A nanobody against a bacterial nuclear transport factor 2 family protein

A tryptophan, borne on a helix, is the most distinctive residue at this site on a bacterial protein of the nuclear transport factor 2 family. Around it lie a phenylalanine, a leucine and a proline, with charged side chains and loops farther out. The binder is a nanobody, numbered sequentially like the target and not by an antibody scheme. Structures and outcomes here are all computed, so a model's prediction, not an assay, decides how each mutant fares.

Target sequence: MKAEELAKAWIEGWNAGRPDEIPLAENFVHKSPFGEVRGRSKYLEWVKPLAAENVTDLRVQRLMGSDQEAVIHFIMMTPNGPVDCCDWVVCNDGQISAIHSFYDASGLDTSG

Starting nanobody: EVQLVESGGGLVQAGGSLRLSCVASGISLRRAQLAWYRQPPGNERDWVATILGILTAHADSVKGRFTVSRDNAKNTLYLQMNSLEPEDTATYYCWDILREIWGQGTLVTVSS

Structure prediction before any mutation:
């Protein structure tokens, strides 16, 4: 799979509530405003309970990429309103090896 | 250095309520991914609840009774525990997944 197809699979897996079906490399790295998680197993252990309990609605706006990297802009629909997100997707051997997620976390209930 | 300090445990009768706190220092909660775990006497640690941004997830055994929340201004994670049962007796721990740091724990004892 090329990076654009894998970027779509990333969004579709989350929207289906099945992040464990996304083709993630064993050494997958996820980086976001919350920090960095290393390892497919550790990442899935962290996110699967959230995916099971929350409805995920990611609406793709724009996607651009090459054979090995893609950038996907999507809107994440939340109870506090929509959040613009941009994920940089790095791929190797038909699997996603890294995601770097960019978004303004200030729109996600800052109660303070 | 990052430290997590739990408090709010104690002895409570079945049907009662407690609110646990986990105060973080050395890091902002906005950049932390925290969870509650519990260790019943003589047993392994079990996942209780996770919070990521505005998203939460709870173990099936506590759904509807426990609520995880946070206050970014106080740099504090909370666990509101209602309708407590003797089976909820455990030491409760705050866990930072990204740094793999545990707090020291706070004991909750629920008597019948």
């Amino acid at each position: 799979m090329k990076a654009e197809e894998l970027a779509k699979a990333w969004i579709e897996g989350w929207n289906a509530g099945r992040p464990d079906e996304i083709p993630l490399a064993e050494n997958f790295v996820h980086k976001s405003p919350f920090g960095e998680v290393r390892g497919r197993s550790k990442y899935l252990e962290w996110v699967k309970p959230l995916a099971a309990e929350n409805v995920t609605d990611l609406r793709v706006q724009r996607l651009m990429g090459s054979d090995q990297e893609a950038v996907i802009h999507f809107i994440m629909m939340t109870p506090n309103g929509p959040v613009d997100c941009c994920d940089w997707v790095v791929c190797n051997d038909g699997q996603i090896s890294a995601i770097h997620s960019f978004y303004d976390a200030s729109g996600l209930d800052t109660s303070g | 250095e990052v430290q997590l300090v739990e408090s709010g445990g104690g002895l409570v009768q079945a049907g009662g309520s407690l609110r646990l706190s986990c105060v973080a220092s050395g890091i902002s909660l906005r950049r932390a991914q925290l969870a509650w775990y519990r260790q019943p006497p003589g047993n392994e640690r079990d996942w209780v609840a996770t919070i990521l941004g505005i998203l939460t997830a709870h173990a099936d055994s506590v759904k509807g009774r426990f609520t995880v929340s946070r206050d970014n201004a106080k740099n504090t994670l909370y666990l509101q525990m209602n309708s407590l049962e003797p089976e909820d007796t455990a030491t409760y721990y705050c866990w930072d997944i990204l740094r793999e740091i545990w707090g020291q724990g706070t004991l909750v004892t629920v008597s019948s």

In the starting model, the nanobody meets the target's Trp46 with Gln33 of CDR1, Thr50 of CDR2 and Ile97 of CDR3. CDR2 also runs along the target's Pro49, Leu50, Glu53 and Asn54. Two salt bridges join binder Lys63 to target Glu53 and binder Glu100 to target Lys42. Each mutant is made from, and compared with, the best design so far.

The first mutant combines A32L in CDR1 with A57Y in CDR2 and is predicted to bind far more weakly. Binder Ala32 only grazes the target's Phe34, whereas Ala57 sits against its Pro49, Leu50 and Glu53. The mutant has no reliable modelled pose. A tyrosine may not fit where a methyl group lies against a helix, but the two mutations cannot be judged separately, and both are dropped.

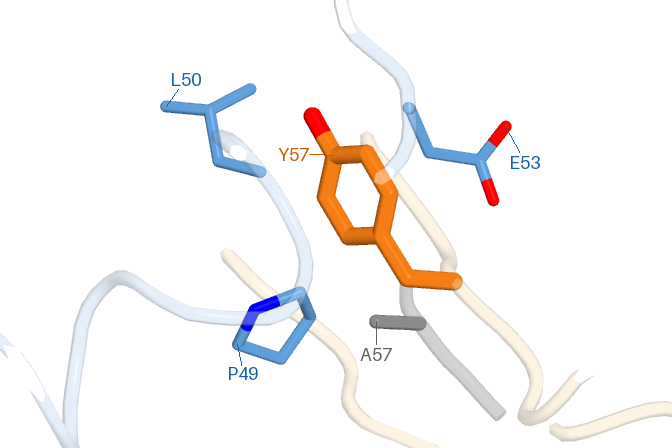
A57Y beside target Pro49, Leu50 and Glu53, with the old side chain gray, the new one orange and the target's residues blue. These views use one predicted model apiece and draw its polar contacts as dashes; only those that persist from model to model count as bonds in the text.

L52H, in CDR2, comes out about level in the prediction. The binder's leucine rests on the target's Phe34 and Leu50, and histidine keeps both contacts while also reaching Trp46. The added ring contact may be offset by placing a polar group among nonpolar neighbors. Leucine stays.

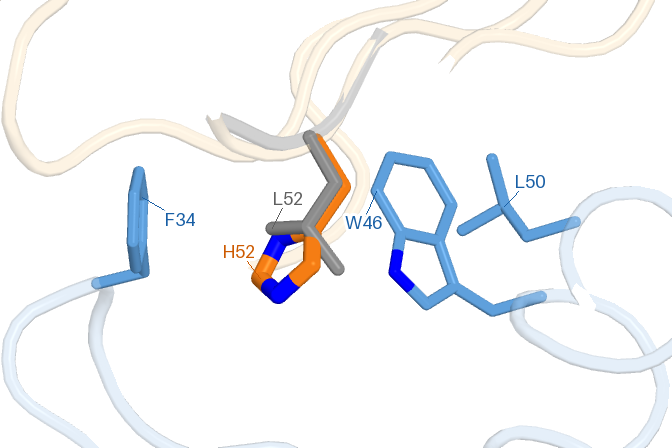
L52H with target Phe34, Trp46 and Leu50.

S28D leaves the score essentially unchanged. Neither serine nor aspartate at this CDR1 position makes a lasting contact with the target, so the new negative charge apparently has nothing to act on. The mutation is not kept.

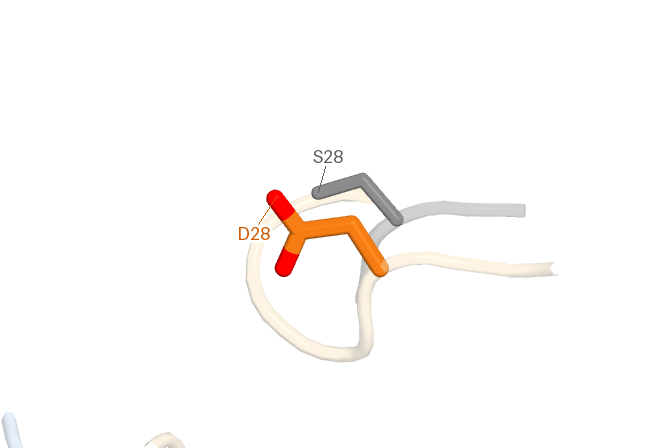
S28D, with no target residue near enough to be drawn.

I97P, in CDR3, performs much like the starting design in silico. Proline lies against the target's Trp46 just as isoleucine does, which suggests that either compact nonpolar side chain can supply this contact. The starting design remains the best so far.

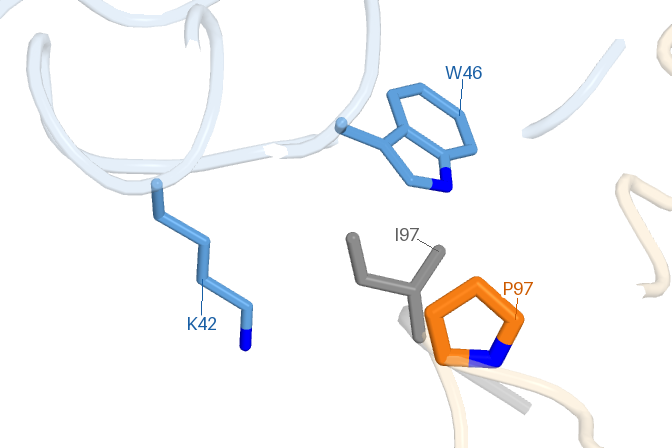
I97P with target Lys42 and Trp46.

The CDR2 mutant L55F is expected to be a much stronger binder. Leucine here touches only the target's Asn54, while phenylalanine also reaches Thr78 and Leu108. The broad ring probably fills space between these loops that leucine leaves open. Contacts appear elsewhere too: binder Arg31 settles against target Ala105 and forms a salt bridge with Asp109, and binder Leu52 meets Trp46. A single side chain thus seems to improve the seating of more than one loop. This mutant becomes the best design so far.

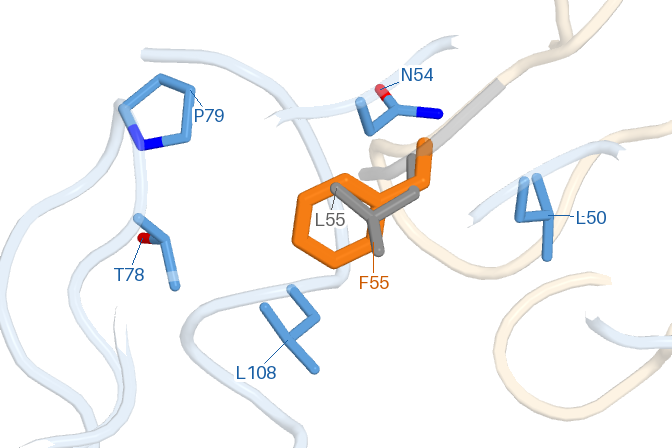
L55F among target Leu50, Asn54, Thr78, Pro79 and Leu108.

R31Y, in CDR1, comes out behind in the prediction. Tyrosine retains the arginine's contact with the target's Ala105 but, being uncharged, loses the salt bridge to Asp109. Binder Asn72 gains a hydrogen bond to that aspartate, which seems an inadequate substitute for the ion pair. Arginine is retained.

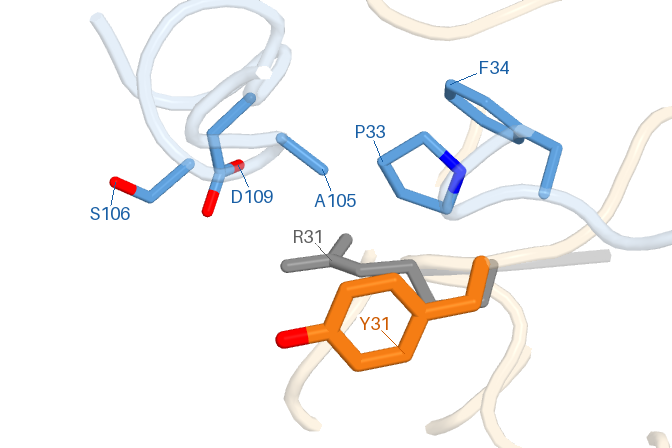
R31Y near target Phe34, Ala105 and Asp109.

With I54Y in CDR2, the nanobody underperforms in silico. Isoleucine lies against the target's Asn80, Leu108, Thr110 and Ser111; tyrosine keeps the first two and exchanges the others for Thr78 and Val83. Meanwhile binder Arg31 leaves Ala105, Lys63 loses its salt bridge to Glu53, and Arg70 loses a hydrogen bond to the backbone of target Leu108. The larger ring may find room only by shifting the nanobody, and it is not adopted.

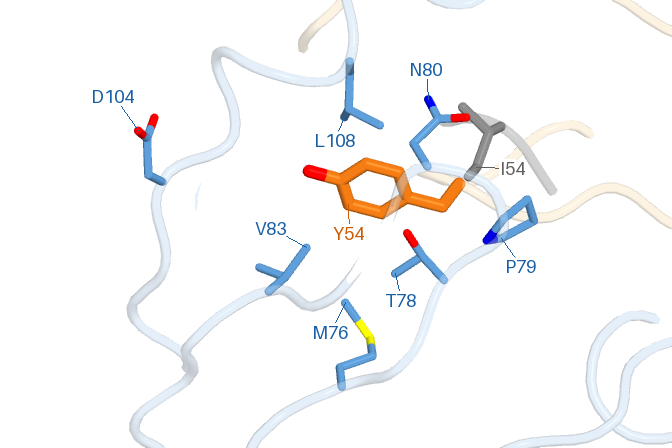
I54Y with target Thr78, Asn80, Val83 and Leu108.

A mutant carrying R31L in CDR1 and T56I in CDR2 is inferior by the score. Binder Leu31 merely brushes the target's Pro33, Phe34 and Ala105 and cannot pair with Asp109. Position 56 keeps its hydrogen bond to target Asn54, which uses the binder's backbone. Binder Ile54 gains Thr78, but the contacts of Leu52 with Trp46, Lys63 with Glu53 and Arg70 with Leu108 disappear. The loss of arginine is a plausible cause, given R31Y, although T56I may contribute. Neither mutation is kept.

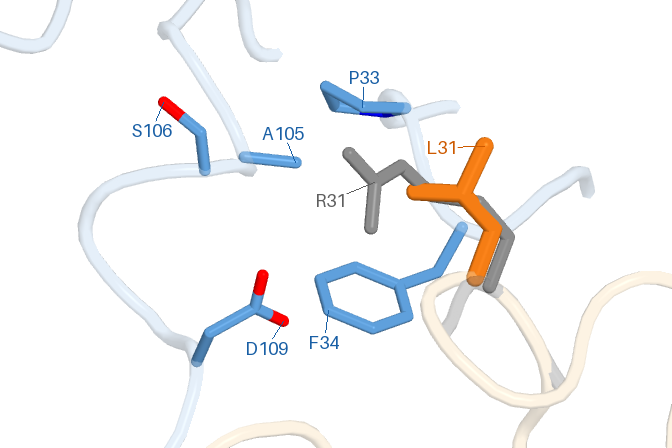
R31L near target Pro33, Phe34, Ala105 and Asp109.

Q33R, in CDR1, is predicted to bind more tightly. Glutamine lies against the target's Phe34 and Trp46, hydrogen bonding to the backbone of the former and to the tryptophan. Arginine gives up the bond to Trp46 but keeps the rest, touches Val37 and adds hydrogen bonds to the target's His30 and Ser32. Its length and several donor groups probably let it reach polar partners while lying along the aromatic rings. Among other shifts, binder Thr50 replaces Leu52 against Trp46. Q33R joins L55F in the best design so far.

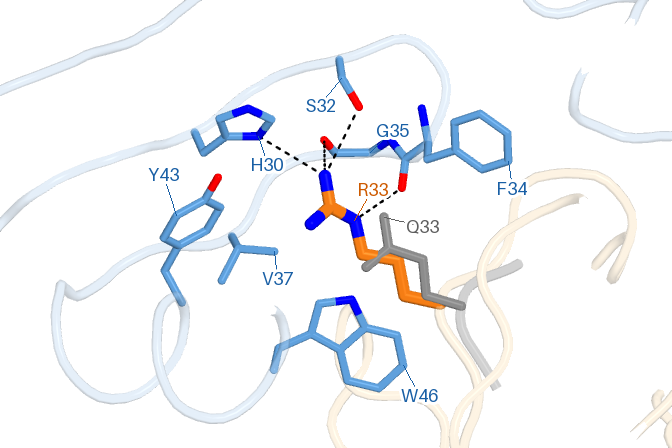
Q33R with target His30, Ser32, Phe34, Val37 and Trp46.

The pairing of L34P in CDR1 with I97F in CDR3 outperforms that design in silico. Binder Leu34 hardly reaches the target's Trp46, and proline makes no persistent contact. At position 97, phenylalanine loses a backbone hydrogen bond to target Lys42 but lies across Lys42, Glu45 and Trp46, covering more of the helix than isoleucine. Binder Leu52 regains Trp46, and Arg33 now bonds to the tryptophan's backbone, releasing Ser32, Val37 and the backbone of Phe34. The gain could come from the new ring, from proline reshaping CDR1, or from both. Both mutations are carried forward.

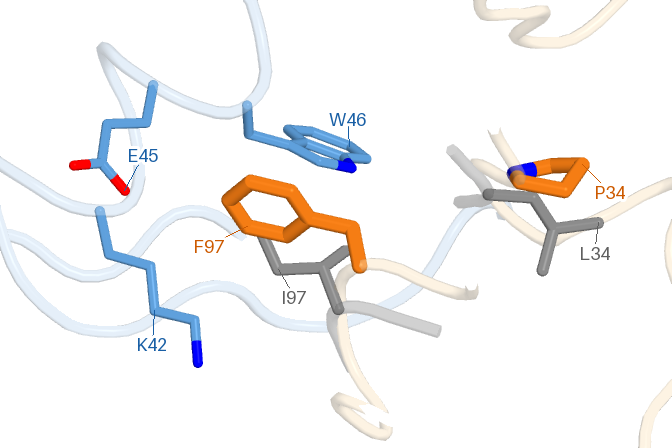
I97F and L34P, with target Lys42, Glu45 and Trp46.

G53K and F55I, together in CDR2, fall far behind in the prediction. Binder Gly53 lies just within reach of the target's Phe34 and Leu108, and Phe55 rests on Asn54 and Thr78. The model cannot place the mutant with confidence. Lysine may crowd a spot suited to glycine, and isoleucine removes a ring that outperformed leucine, so either could be responsible. The pair is discarded.

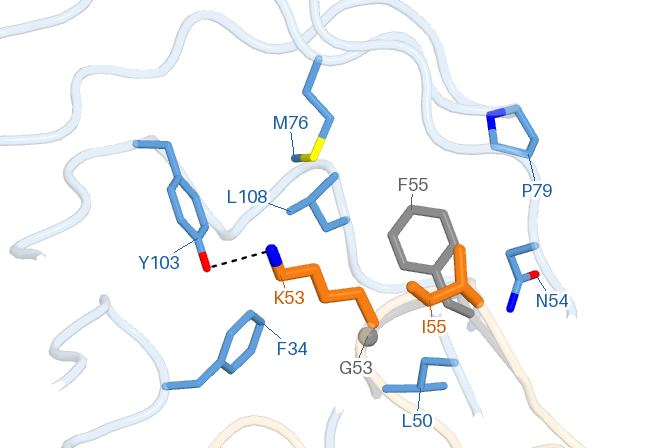
F55I and G53K amid target Phe34, Leu50, Asn54, Pro79 and Leu108.

L52H, now made in the current background, is expected to be a weaker binder. Leucine already touches the target's Phe34, Trp46 and Leu50, so histidine adds no partner. Binder Arg33 gains Val37 and Thr50 gains Trp46, but Arg31 leaves Ala105 and Arg33 loses its bond to the Trp46 backbone. The same mutation was neutral in the starting design, perhaps because a new tryptophan contact then paid for its polarity. Leucine again stays.

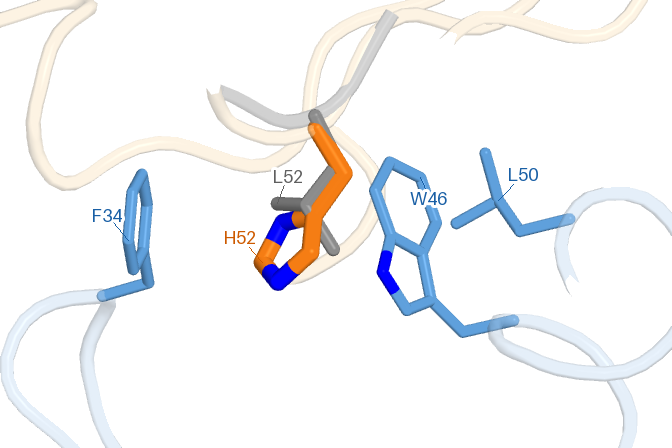
L52H against target Phe34, Trp46 and Leu50.

The CDR2 double mutant T50D with L52Q is far inferior by the score. Binder Thr50 lies on the target's Leu50, and Leu52 on that leucine and both neighboring aromatic rings. No dependable pose emerges for the mutant. Burying a carboxylate and an amide here would strip them of water with little in return, a likely explanation that does not apportion the blame. Both are set aside.

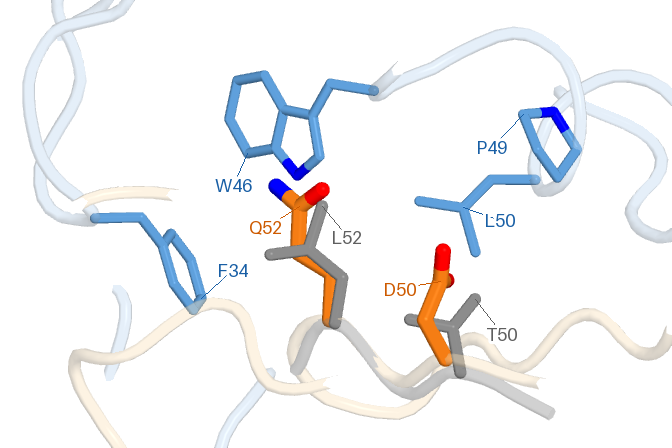
L52Q and T50D with target Phe34, Trp46, Pro49 and Leu50.

E100Y, in CDR3, is predicted to bind much more weakly. The binder's glutamate forms a salt bridge with target Lys42, whereas tyrosine leans on the lysine and hydrogen bonds to the backbone of Arg38. In CDR1, Arg31 loses Ala105 and Asp109 and Arg33 loses the Trp46 backbone, while binder Asn72 picks up Asp109. The ion pair may therefore help hold the whole nanobody in position. Glutamate is kept.

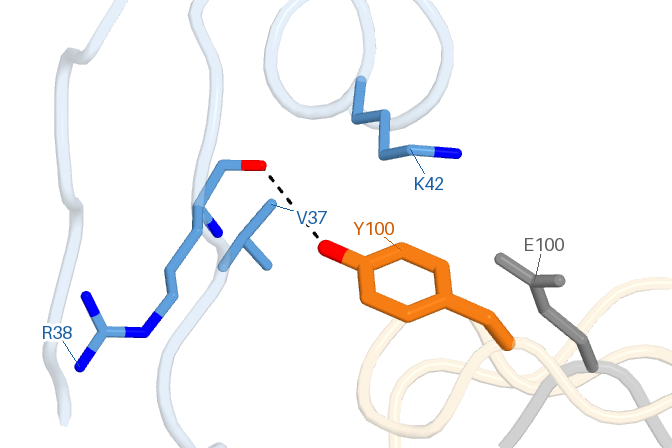
E100Y beside target Val37, Arg38 and Lys42.

A57K, in CDR2, underperforms by a wide margin in silico. The binder's alanine fits against the target's Pro49, Leu50 and Glu53, and with lysine the pose becomes uncertain. Although Glu53 offers an opposite charge, there seems to be too little room for a long side chain. This also fits the earlier mutant containing A57Y. Alanine remains.

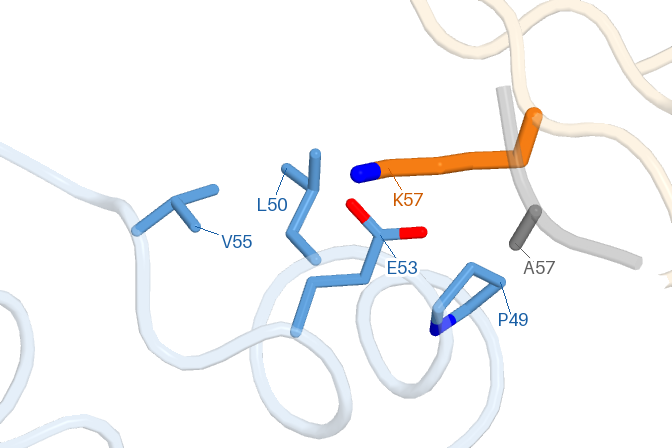
A57K with target Pro49, Leu50, Glu53 and Val55.

R30F, in CDR1, comes out well behind in the prediction. Binder Arg30 forms its own salt bridge with the target's Asp109, and phenylalanine can only lie against that residue and Ala105. The neighboring Arg31 loses both of those partners as well, and a new bond from binder Asn72 to Asp109 does not appear to compensate. The two arginines seem to work together, and the mutation is dropped.

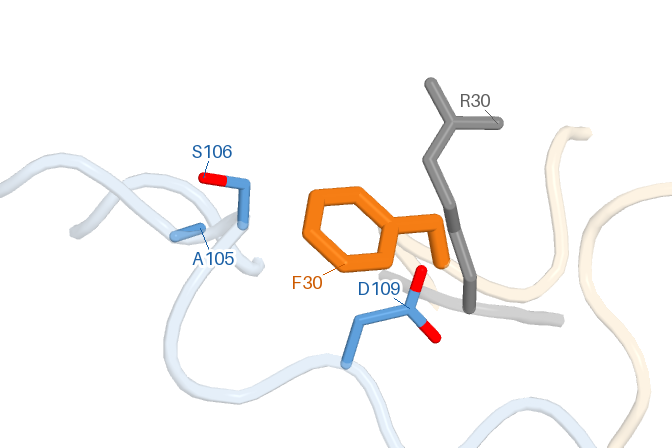
R30F near target Ala105, Ser106 and Asp109.

The conservative CDR1 mutant R31K is expected to be a far weaker binder. Arginine here touches the target's Ala105, hydrogen bonds to its backbone and pairs with Asp109. Lysine does none of this and only skims Phe34, while binder Arg33 loses its bond to Trp46. Charge alone is apparently insufficient. Together with the tyrosine and leucine mutants, this points to a need for arginine's reach and its forked guanidinium group, so Arg31 stays.

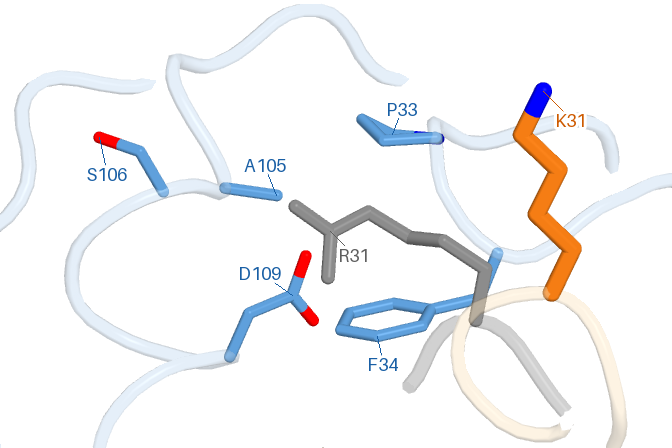
R31K with target Phe34, Ala105 and Asp109.

R33E in CDR1, combined with L98P in CDR3, is markedly inferior by the score. Binder Glu33 lies against the target's Phe34 and Trp46 and hydrogen bonds to the tryptophan, but lacks arginine's bond to its backbone. Leu98 only skirts the stretch from Phe34 to Val37 and Lys42, whereas proline rests on Gly35. Binder Ala35, Thr50 and Trp95 move onto Trp46 as Leu52 leaves it, and Arg31 loses Ala105 and Asp109. Either the charge reversal or the stiffened loop might cause this rearrangement, and neither is kept.

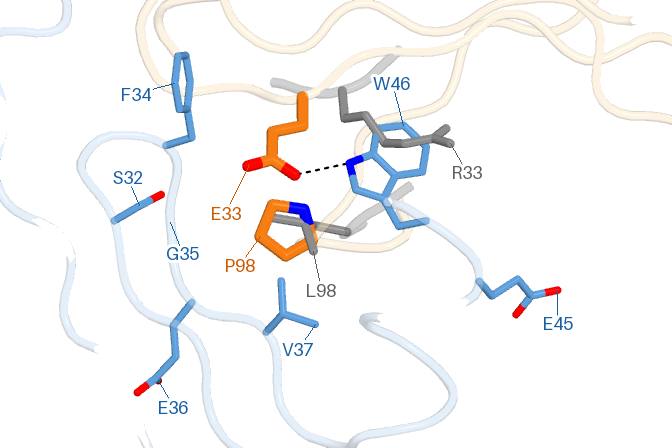
R33E and L98P with target Phe34, Gly35, Val37 and Trp46.

A57T in CDR2 with L98G in CDR3 is predicted to bind far more weakly. Threonine keeps the alanine's contacts and adds a hydrogen bond to the backbone of target Pro49, while glycine, like leucine, makes only glancing contact. These local changes do not explain the result. Farther away, binder Arg31 loses Ala105 and Asp109, and Arg33 turns from the Trp46 backbone toward the target's His30 and Ser32. Extra bulk at position 57 or a looser CDR3 could shift the pose. Both mutations are dropped.

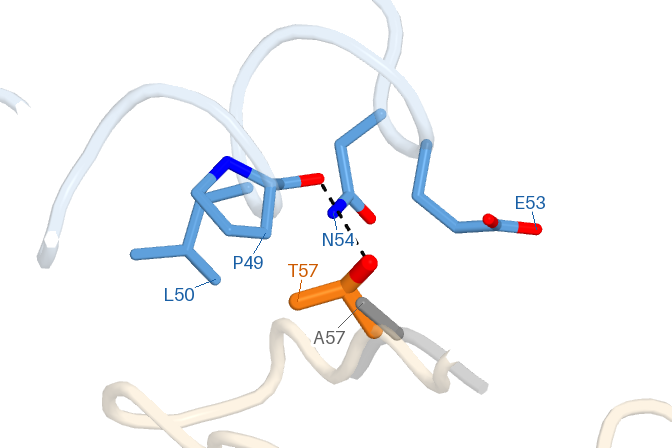
A57T with target Pro49, Leu50, Glu53 and Asn54.

The best design overall carries Q33R, L34P, L55F and I97F. It is expected to be a much stronger binder than the starting nanobody, and its interface is modelled with confidence.

Final nanobody: EVQLVESGGGLVQAGGSLRLSCVASGISLRRARPAWYRQPPGNERDWVATILGIFTAHADSVKGRFTVSRDNAKNTLYLQMNSLEPEDTATYYCWDFLREIWGQGTLVTVSS

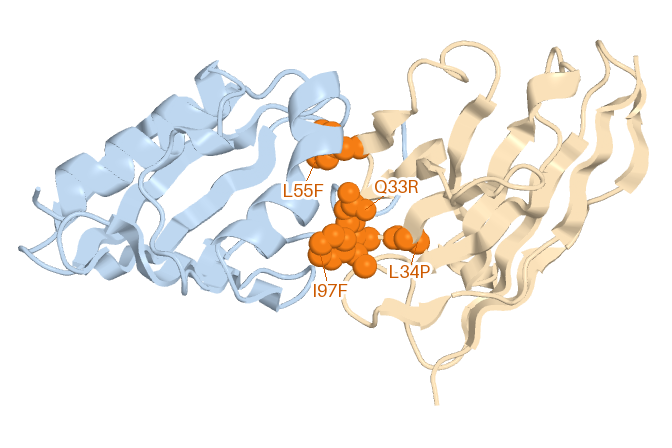
The final complex, with the target pale blue, the binder pale orange and the side chains that differ from the start as orange spheres.

For this target, the predictions favor nonpolar cover over Phe34, Trp46, Pro49 and Leu50, supplied by binder Trp47, Thr50, Leu52 and Phe97, with Arg33 lying along the tryptophan and bonding to its backbone. Phe97 is supported only in company with Pro34. In CDR2 they favor phenylalanine at position 55, against target Asn54 and Thr78, isoleucine over tyrosine at 54, and a small alanine at 57, flanked by backbone hydrogen bonds to target Glu53 and Asn54. Around the edge they favor matched charges: arginines at binder positions 30 and 31 for Asp109, Glu100 for Lys42, and the unmutated Lys63 for Glu53.

The changes that the predictions disfavor are polar groups in the nonpolar center, long side chains at position 57, aromatic rings in place of salt bridges, and even lysine for Arg31. Gly53 and Leu98 were altered only in double mutants that fell far behind, so they are best left alone, though their individual roles remain open.